Changes to a nanobody against MutS

The target was the DNA mismatch repair protein MutS from a Planctomycetota bacterium, possibly a single domain of it.

Target sequence: MLKVDLHDVARDGAAIERALREAFEEAERLRVKCLQIVHGKGTGQLKRRVDRFLKEPQVKAVTRNIDHDSRNWGRLFIYFRWPERNRA

Starting nanobody, numbered sequentially along the chain: EVQLVESGGGLVQPGGSLRLSCAASGSISSSAVMAWYRQAPGKGRELVAGISGSRITYYADSVKGRFTISRDNAKNTLYLQMNSLRPEDTAVYYCAFTEGGLGASLDDYYWGQGTLVTVSS

Folding the sequences together gives this model.
């Protein structure tokens, strides 16, 4: 399982976006089934930024399902659908 | 010139625990990926756990919930806490780093010499 923890960058939108893009690049490279994003419970600002990122077309294209974890709303799980790439 | 030195391997019974350490000499960028790979007899090297930057962690499904990777930037040291060990965890464990990403080509990594972990009753 791949995890990205955004707790300590909650007030830096550029750093949040960079961390999310890096996490998605790693997820694709590893072809993981699931990415856990830890955004914390604070004021909800970080979660809103994450939600905005998840709406981008290229992100939606590889996202099968998002689990917002009703037991712990300070994190969510992205379940991927990777294109089949078994050729050279 | 960067060197990686693993330690902490050994013989342990099933269900036991070990903590591997990897000390890096020289400068490793805080943005570099550091990882633990393992190689069992007759198999290729497989990625066990990795840290990309300070925020991204990876665990192989076979070790999830049992192993914990951590990095101490002040000591330039990577750790792997291995709990609930099983015979199938028996392998040479390698510390590695790359400026690429997790799951990069094995040729893109800088490797330690490895430390043997044997899980047997």
């Amino acid at each position: 399982m791949l995890k990205v923890d955004l707790h300590d960058v909650a007030r830096d939108g550029a750093a949040i976006e960079r961390a999310l893009r890096e996490a998605f690049e790693e997820a694709e490279r590893l072809r993981v089934k699931c990415l856990q994003i830890v955004h914390g419970k604070g004021t909800g600002q970080l979660k809103r930024r994450v939600d905005r990122f998840l709406k981008e077309p290229q992100v939606k294209a590889v996202t099968r399902n998002i689990d917002h974890d009703s037991r712990n709303w300070g994190r969510l799980f992205i379940y991927f659908r990777w294109p089949e790439r078994n050729r050279a | 010139e960067v060197q990686l030195v693993e330690s902490g391997g050994g013989l342990v019974q099933p269900g036991g625990s070990l903590r591997l350490s990897c000390a890096a000499s020289g400068s490793i960028s805080s943005s570099a990926v550091m990882a633990w790979y393992r190689q069992a007899p007759g198999k290729g090297r497989e990625l066990v756990a990795g840290i990309s930057g300070s925020r991204i962690t990876y665990y192989a499904d076979s070790v999830k919930g049992r192993f914990t990777i951590s990095r101490d930037n002040a000591k330039n040291t990577l750790y792997l806490q291995m709990n609930s060990l099983r015979p199938e965890d028996t392998a040479v464990y390698y510390c590695a780093f790359t400026e690429g990403g997790l799951g990069a080509s094995l040729d893109d990594y800088y490797w330690g010499q490895g430390t043997l972990v044997t899980v047997s009753s």

All structures and changes in binding described here were computed, not measured.

The first candidate was I56L/L102P, and predicted binding favored the starting design by a wide margin. No reliable complex emerged. In the original, I56 of CDR2 had rested against target L2, V4, E22 and A23, while L102 of CDR3 lay against target E26 and L30 and hydrogen-bonded to E26 through its backbone. Proline lacks a backbone NH, which may have mattered. The starting design remained the working design.

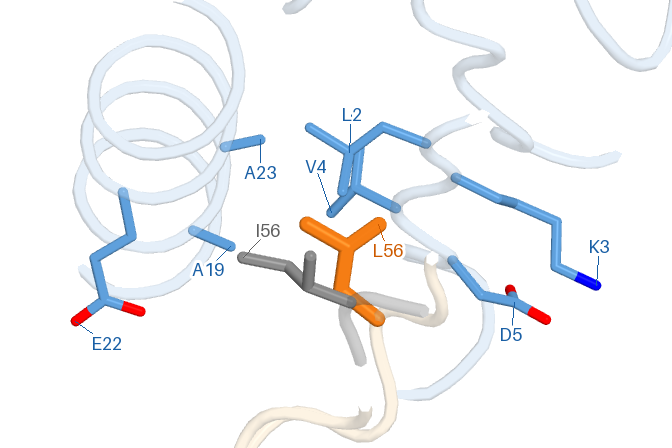
I56L laid onto the earlier pose near target L2, V4, E22 and A23, with the old side chain gray, the new one orange and target residues blue. The close-ups each come from a single predicted structure, whose polar contacts are dashed; only those that persist from model to model count as bonds in the text.

The R55K/G101Y form was predicted to grip the target less tightly, and its placement was uncertain. R55 in CDR2 had formed a salt bridge with target D8, touched V9 and paired backbones with D5. Lysine kept the charge but perhaps not the geometry, and tyrosine added bulk in CDR3 where G101 had only grazed target E26 and R29.

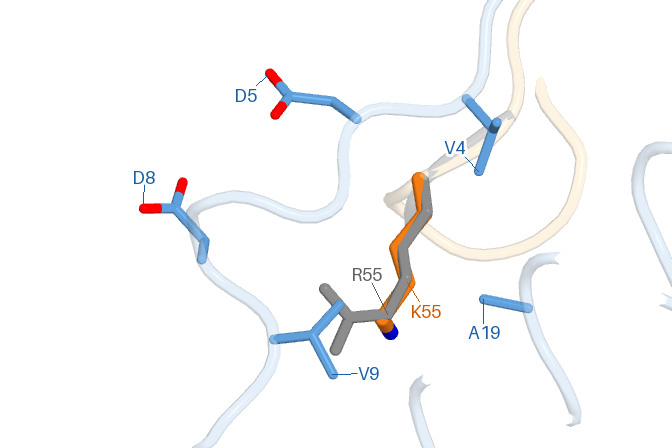
R55K beside target D5, D8 and V9.

Predicted binding by the R55Y/E99T variant surpassed that of the working design. Y55 gave up the salt bridge to target D8, kept the D5 backbone bond and V9 contact, and added contact with A19 and a hydrogen bond to E22. A ring tipped with a hydroxyl seemed suited to this partly nonpolar patch. Position 99 in CDR3 had no steady contact before or after, though removing its charge could have contributed. Binder S52 lost its hydrogen bond to target E26. Both changes were carried forward.

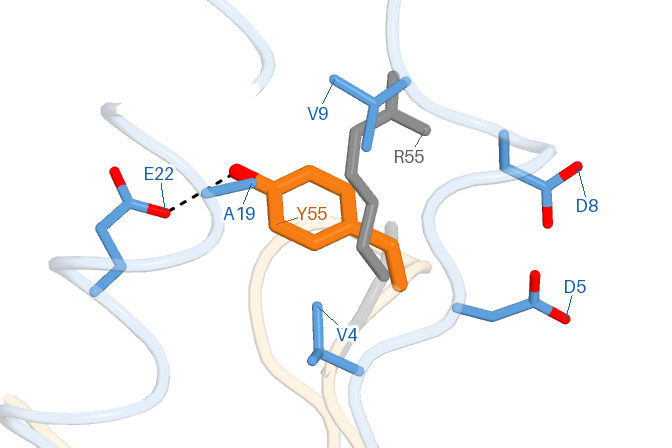
R55Y among target D5, D8, V9, A19 and E22.

S52T/I56N probably impaired binding severely, by the prediction, and gave no dependable pose. S52 in CDR2 had by then only brushed target E26. Asparagine put a polar amide where I56 had covered target L2, V4 and A23, a plausible cost, though the threonine's share was unknown.

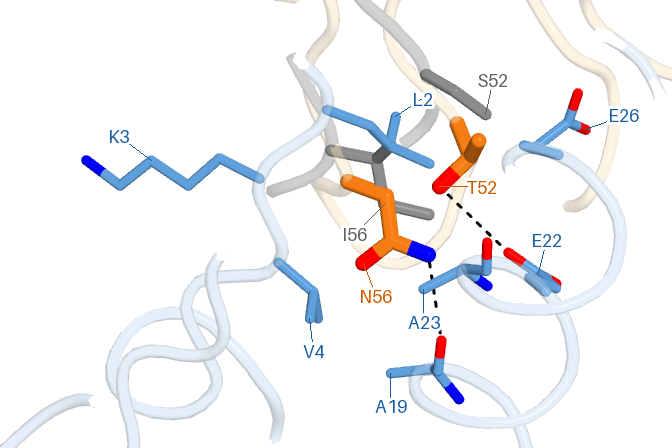
I56N and S52T near target L2, V4, A23 and E26.

For S52A/A104Q against the working design, the predicted advantage went to the variant. Position 52 still only skimmed target E26, and position 104 in CDR3 likewise skimmed target R29, so the contacts did not explain the gain. This became the working design.

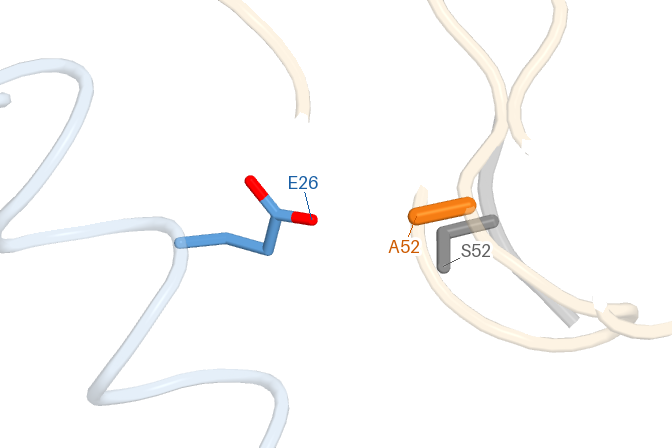
S52A next to target E26.

The Y55V/Y58S form was expected to hold the target far less tightly, and could not be placed with confidence. Valine lacked the reach and hydroxyl of Y55, while serine removed the CDR2 ring that had covered target L2, L30 and V32. Either loss of nonpolar surface could have been responsible.

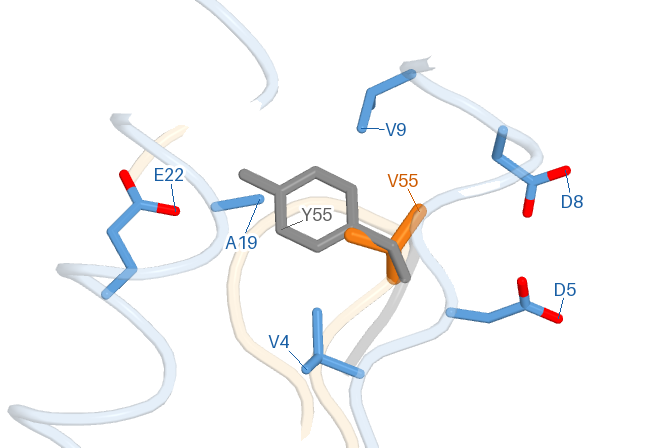
Y55V near target D5, V9, A19 and E22.

Modelled binding by G101R/L102F trailed that of the working design. R101 lay against target E26 and R29, which glycine had hardly reached. F102 kept the leucine's contacts and added target L2. More contact brought no benefit, perhaps because arginine sat beside the like-charged R29 or because the ring fitted less well.

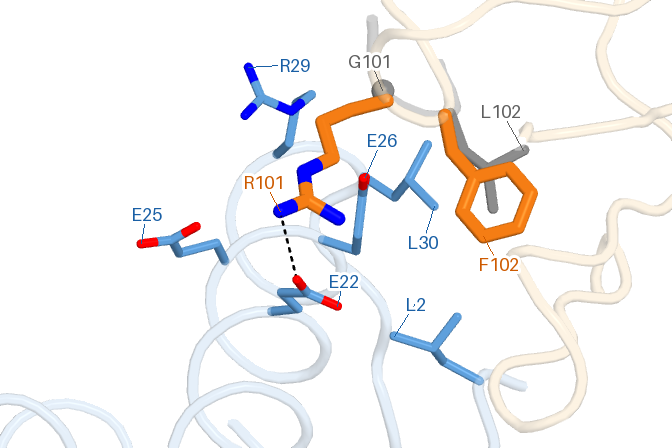
L102F and G101R with target L2, E26, R29 and L30.

T57Y/G103D was predicted to weaken binding greatly, and no trustworthy complex formed. T57 in CDR2 had paired backbones with target K3, and G103 in CDR3 had lightly touched target L30. Losing a strand-favoring threonine or putting a charge near that leucine might each have been costly.

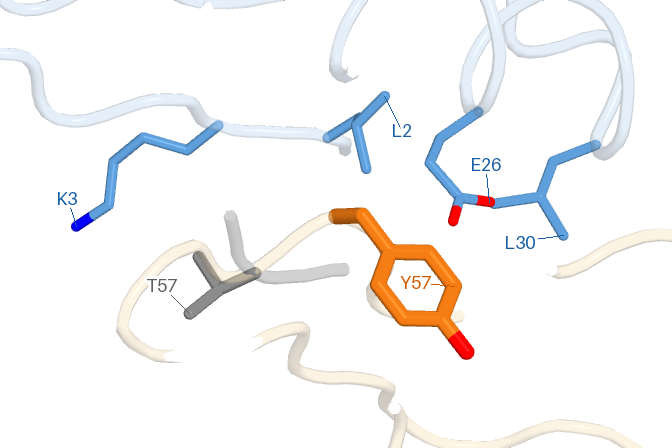
T57Y laid onto the earlier pose near target L2 and K3.

Between Y59H/L102P and the working design, the prediction strongly favored the working design. H59 in CDR2 kept the tyrosine's backbone bond to target M1. P102, however, lost both the backbone bond to target E26 and the contact with L30, and only grazed E26. That made proline, present in the first candidate too, the likelier cause.

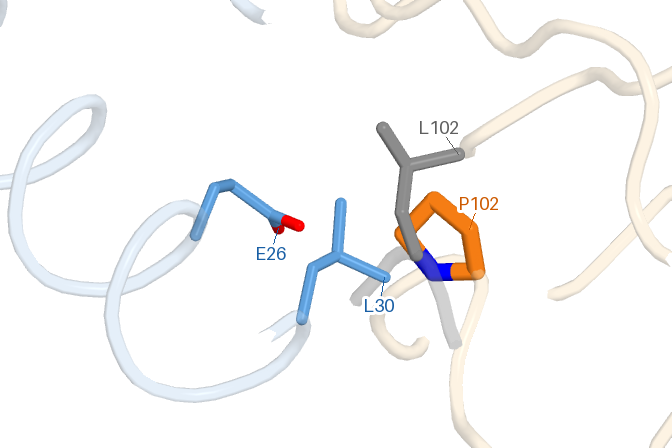
L102P beside target E26 and L30.

The I56Q/Y59H form gripped the target far less tightly in the computation, with no settled pose. Glutamine, like asparagine, brought an amide to the largely nonpolar site around target L2, V4 and A23. Histidine at 59, whose tyrosine had bonded to target M1, could also have contributed.

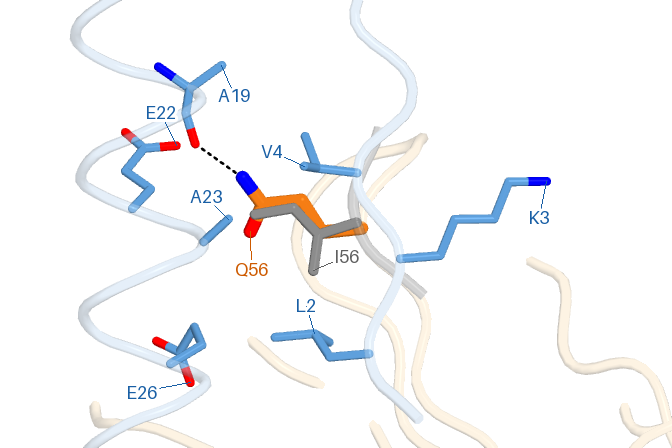
I56Q among target L2, V4, E22 and A23.

Predicted binding by S54E/Y58W fell short of the working design's. S54 in CDR2 had just reached target D8, whereas E54 made no steady contact, possibly repelled by it. W58 kept target L2 and L30 but traded V32 for M1, and binder Y55 lost its contacts with target A19 and E22. The larger ring may have shifted the loop.

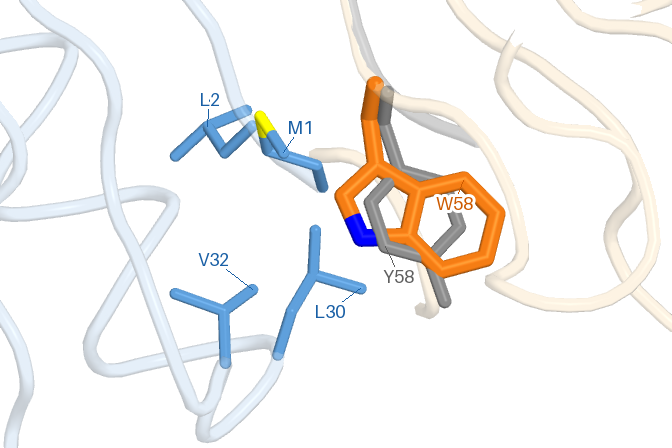
Y58W with target M1, L2, L30 and V32.

Y58H/G101D probably did great harm to modelled binding, and left the pose unresolved. Histidine offered a smaller, more polar ring to target L2, L30 and V32, and aspartate brought negative charge near target E26. Both were plausible liabilities.

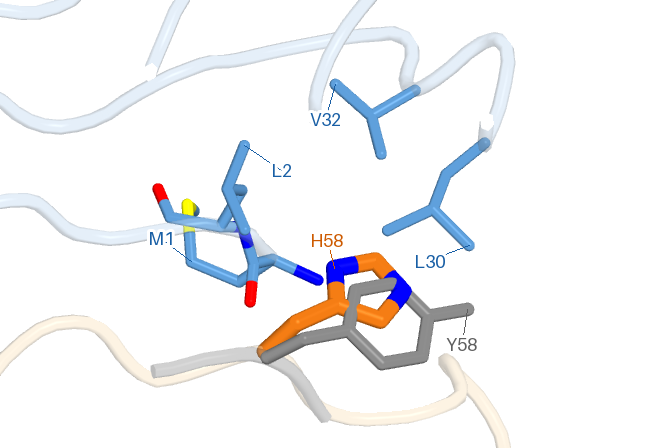
Y58H laid onto the earlier pose near target L2, L30 and V32.

For Y55G/L102F, the predicted advantage lay heavily with the working design. G55 retained the backbone bond to target D5 but lost the contacts with V9, A19 and E22. F102 again added target L2 to the leucine's contacts. The size of the drop suggested that backbone pairing at 55 needed a side chain's support.

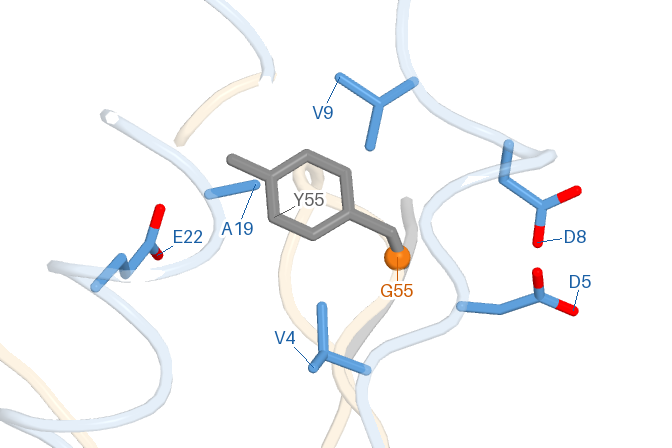
Y55G near target D5, V9, A19 and E22.

The Y55F/I56P form was predicted to bind much less tightly and had no credible pose. Phenylalanine lacked the hydroxyl that had bonded to target E22. Proline replaced the isoleucine between the binder residues paired with target D5 and K3, and may have distorted that strand, so the hydroxyl's own worth stayed unknown.

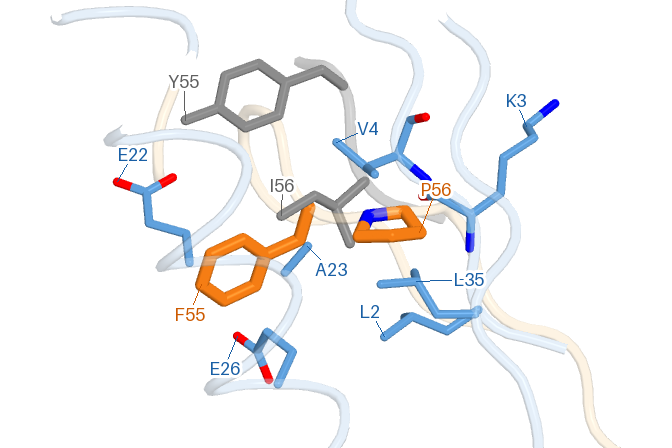
Y55F and I56P laid onto the earlier pose near target K3, V4, E22 and A23.

Computed binding by I56T/Y59M lagged behind that of the working design. The smaller T56 kept target L2 and A23 but lost V4 and E22, and binder Y55 lost its hold on target A19 and E22. M59 preserved the backbone bond to target M1, so an underfilled site at 56 seemed the likelier explanation.

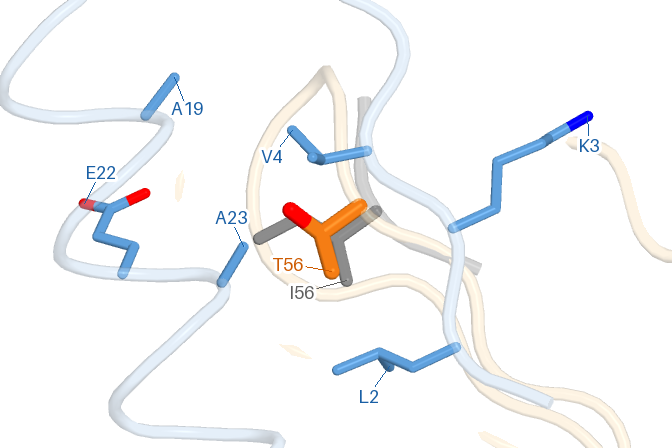
I56T among target L2, V4, E22 and A23.

I56L/G101K probably made no difference to predicted binding. L56 kept target L2, V4 and A23 and exchanged E22 for E26. K101 lay against target R29, while binder L102 lost its packing against target E26. Leucine thus appeared tolerable at 56, pointing again to proline in the first candidate. The working design was retained.

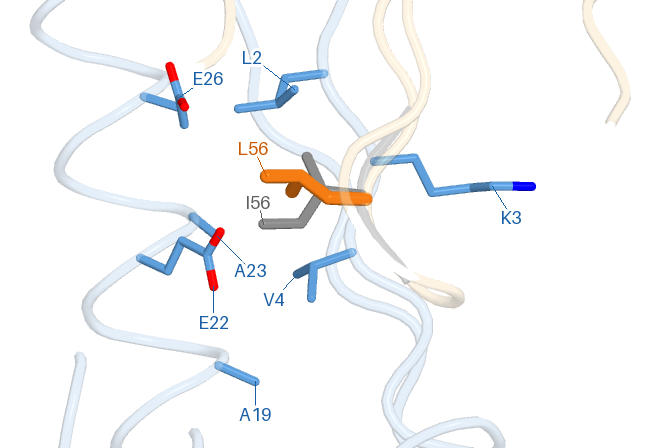
I56L with target L2, V4, A23 and E26.

For I56Q/G103W against the working design, the prediction was a large disadvantage for the variant, whose position was uncertain. Glutamine again brought polarity to target L2, V4 and A23, and tryptophan may have crowded target L30, which glycine had only brushed.

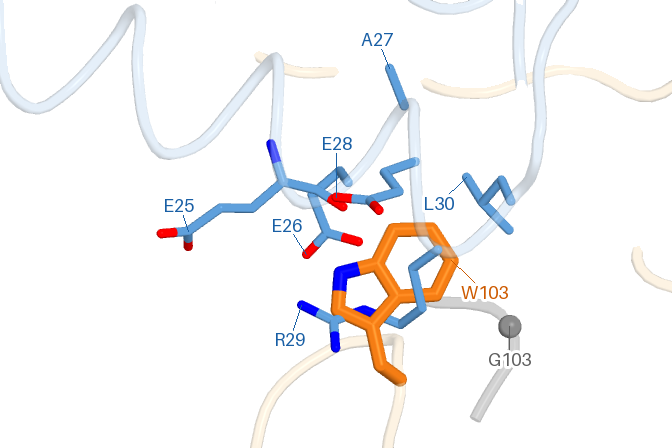
G103W laid onto the earlier pose near target E26, R29 and L30.

The T99N/L102F form was expected to grip less tightly. Neither residue at 99 touched the target steadily, and F102 reproduced the leucine's contacts with target E26 and L30, leaving the drop unexplained by contacts. Every candidate with F102 had scored below its working design, though always alongside another change.

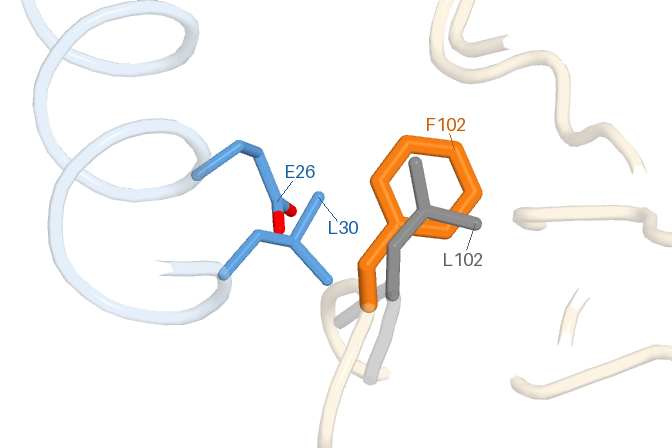
L102F beside target E26 and L30.

Predicted binding by A52R/L102I exceeded that of the working design. Where alanine had hardly reached target E26, R52 lay along E22 and E26 and formed salt bridges with E22, E25 and E26, despite the like charge of target R29 nearby. I102 kept the leucine's contacts. Binder Q104 gained a hydrogen bond to target R29, and I56 lost contact with target L2. Charge pairing with the acidic helix face was the most plausible source of the gain, although the changes were not tested separately. Both were kept.

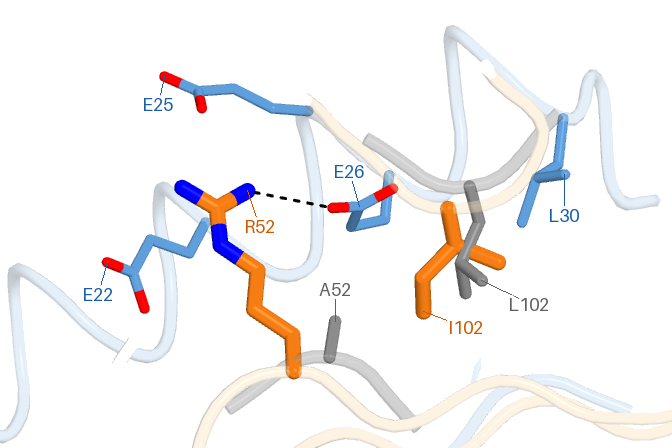
L102I and A52R with target E22, E25, E26 and L30.

This was the best design overall, carrying S52R/R55Y/E99T/L102I/A104Q relative to the start. It was predicted to bind far better than the starting design, with a confidently modelled interface.

Final sequence: EVQLVESGGGLVQPGGSLRLSCAASGSISSSAVMAWYRQAPGKGRELVAGIRGSYITYYADSVKGRFTISRDNAKNTLYLQMNSLRPEDTAVYYCAFTTGGIGQSLDDYYWGQGTLVTVSS

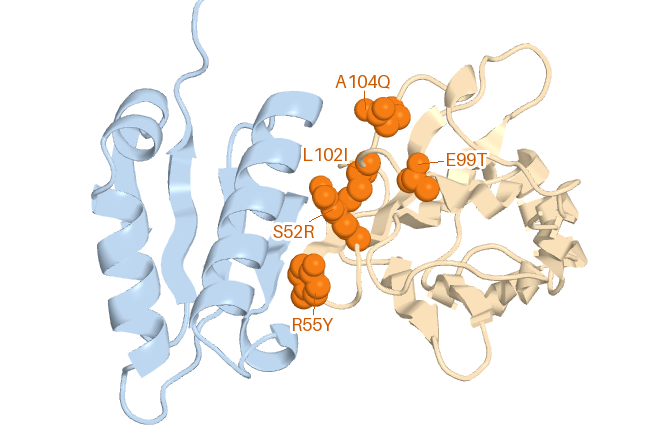
The final complex, with the target pale blue, the binder pale orange and side chains that differ from the start as orange spheres.

The predictions favored a binder whose CDR2 paired its backbone with the target's first strand, joining binder 55, 57 and 59 to target D5, K3 and M1, with framework K64 also against M1. Along that stretch they favored tyrosine at 55 for target V9, A19 and E22, isoleucine or leucine at 56 for V4 and A23, and tyrosine at 58 for L2, L30 and V32. Against the target helix, they favored arginine at 52 facing E22, E25 and E26, and leucine or isoleucine at 102, covering L30 with a backbone free to bond to E26. Glutamine at 104 could reach target R29.

The predictions disfavored designs with proline at 56 or 102, polar residues at 56, small residues at 55, serine, histidine or tryptophan at 58, phenylalanine at 102, and aspartate or tryptophan at 103. Because changes always came in pairs, these preferences remained inferences about the individual positions.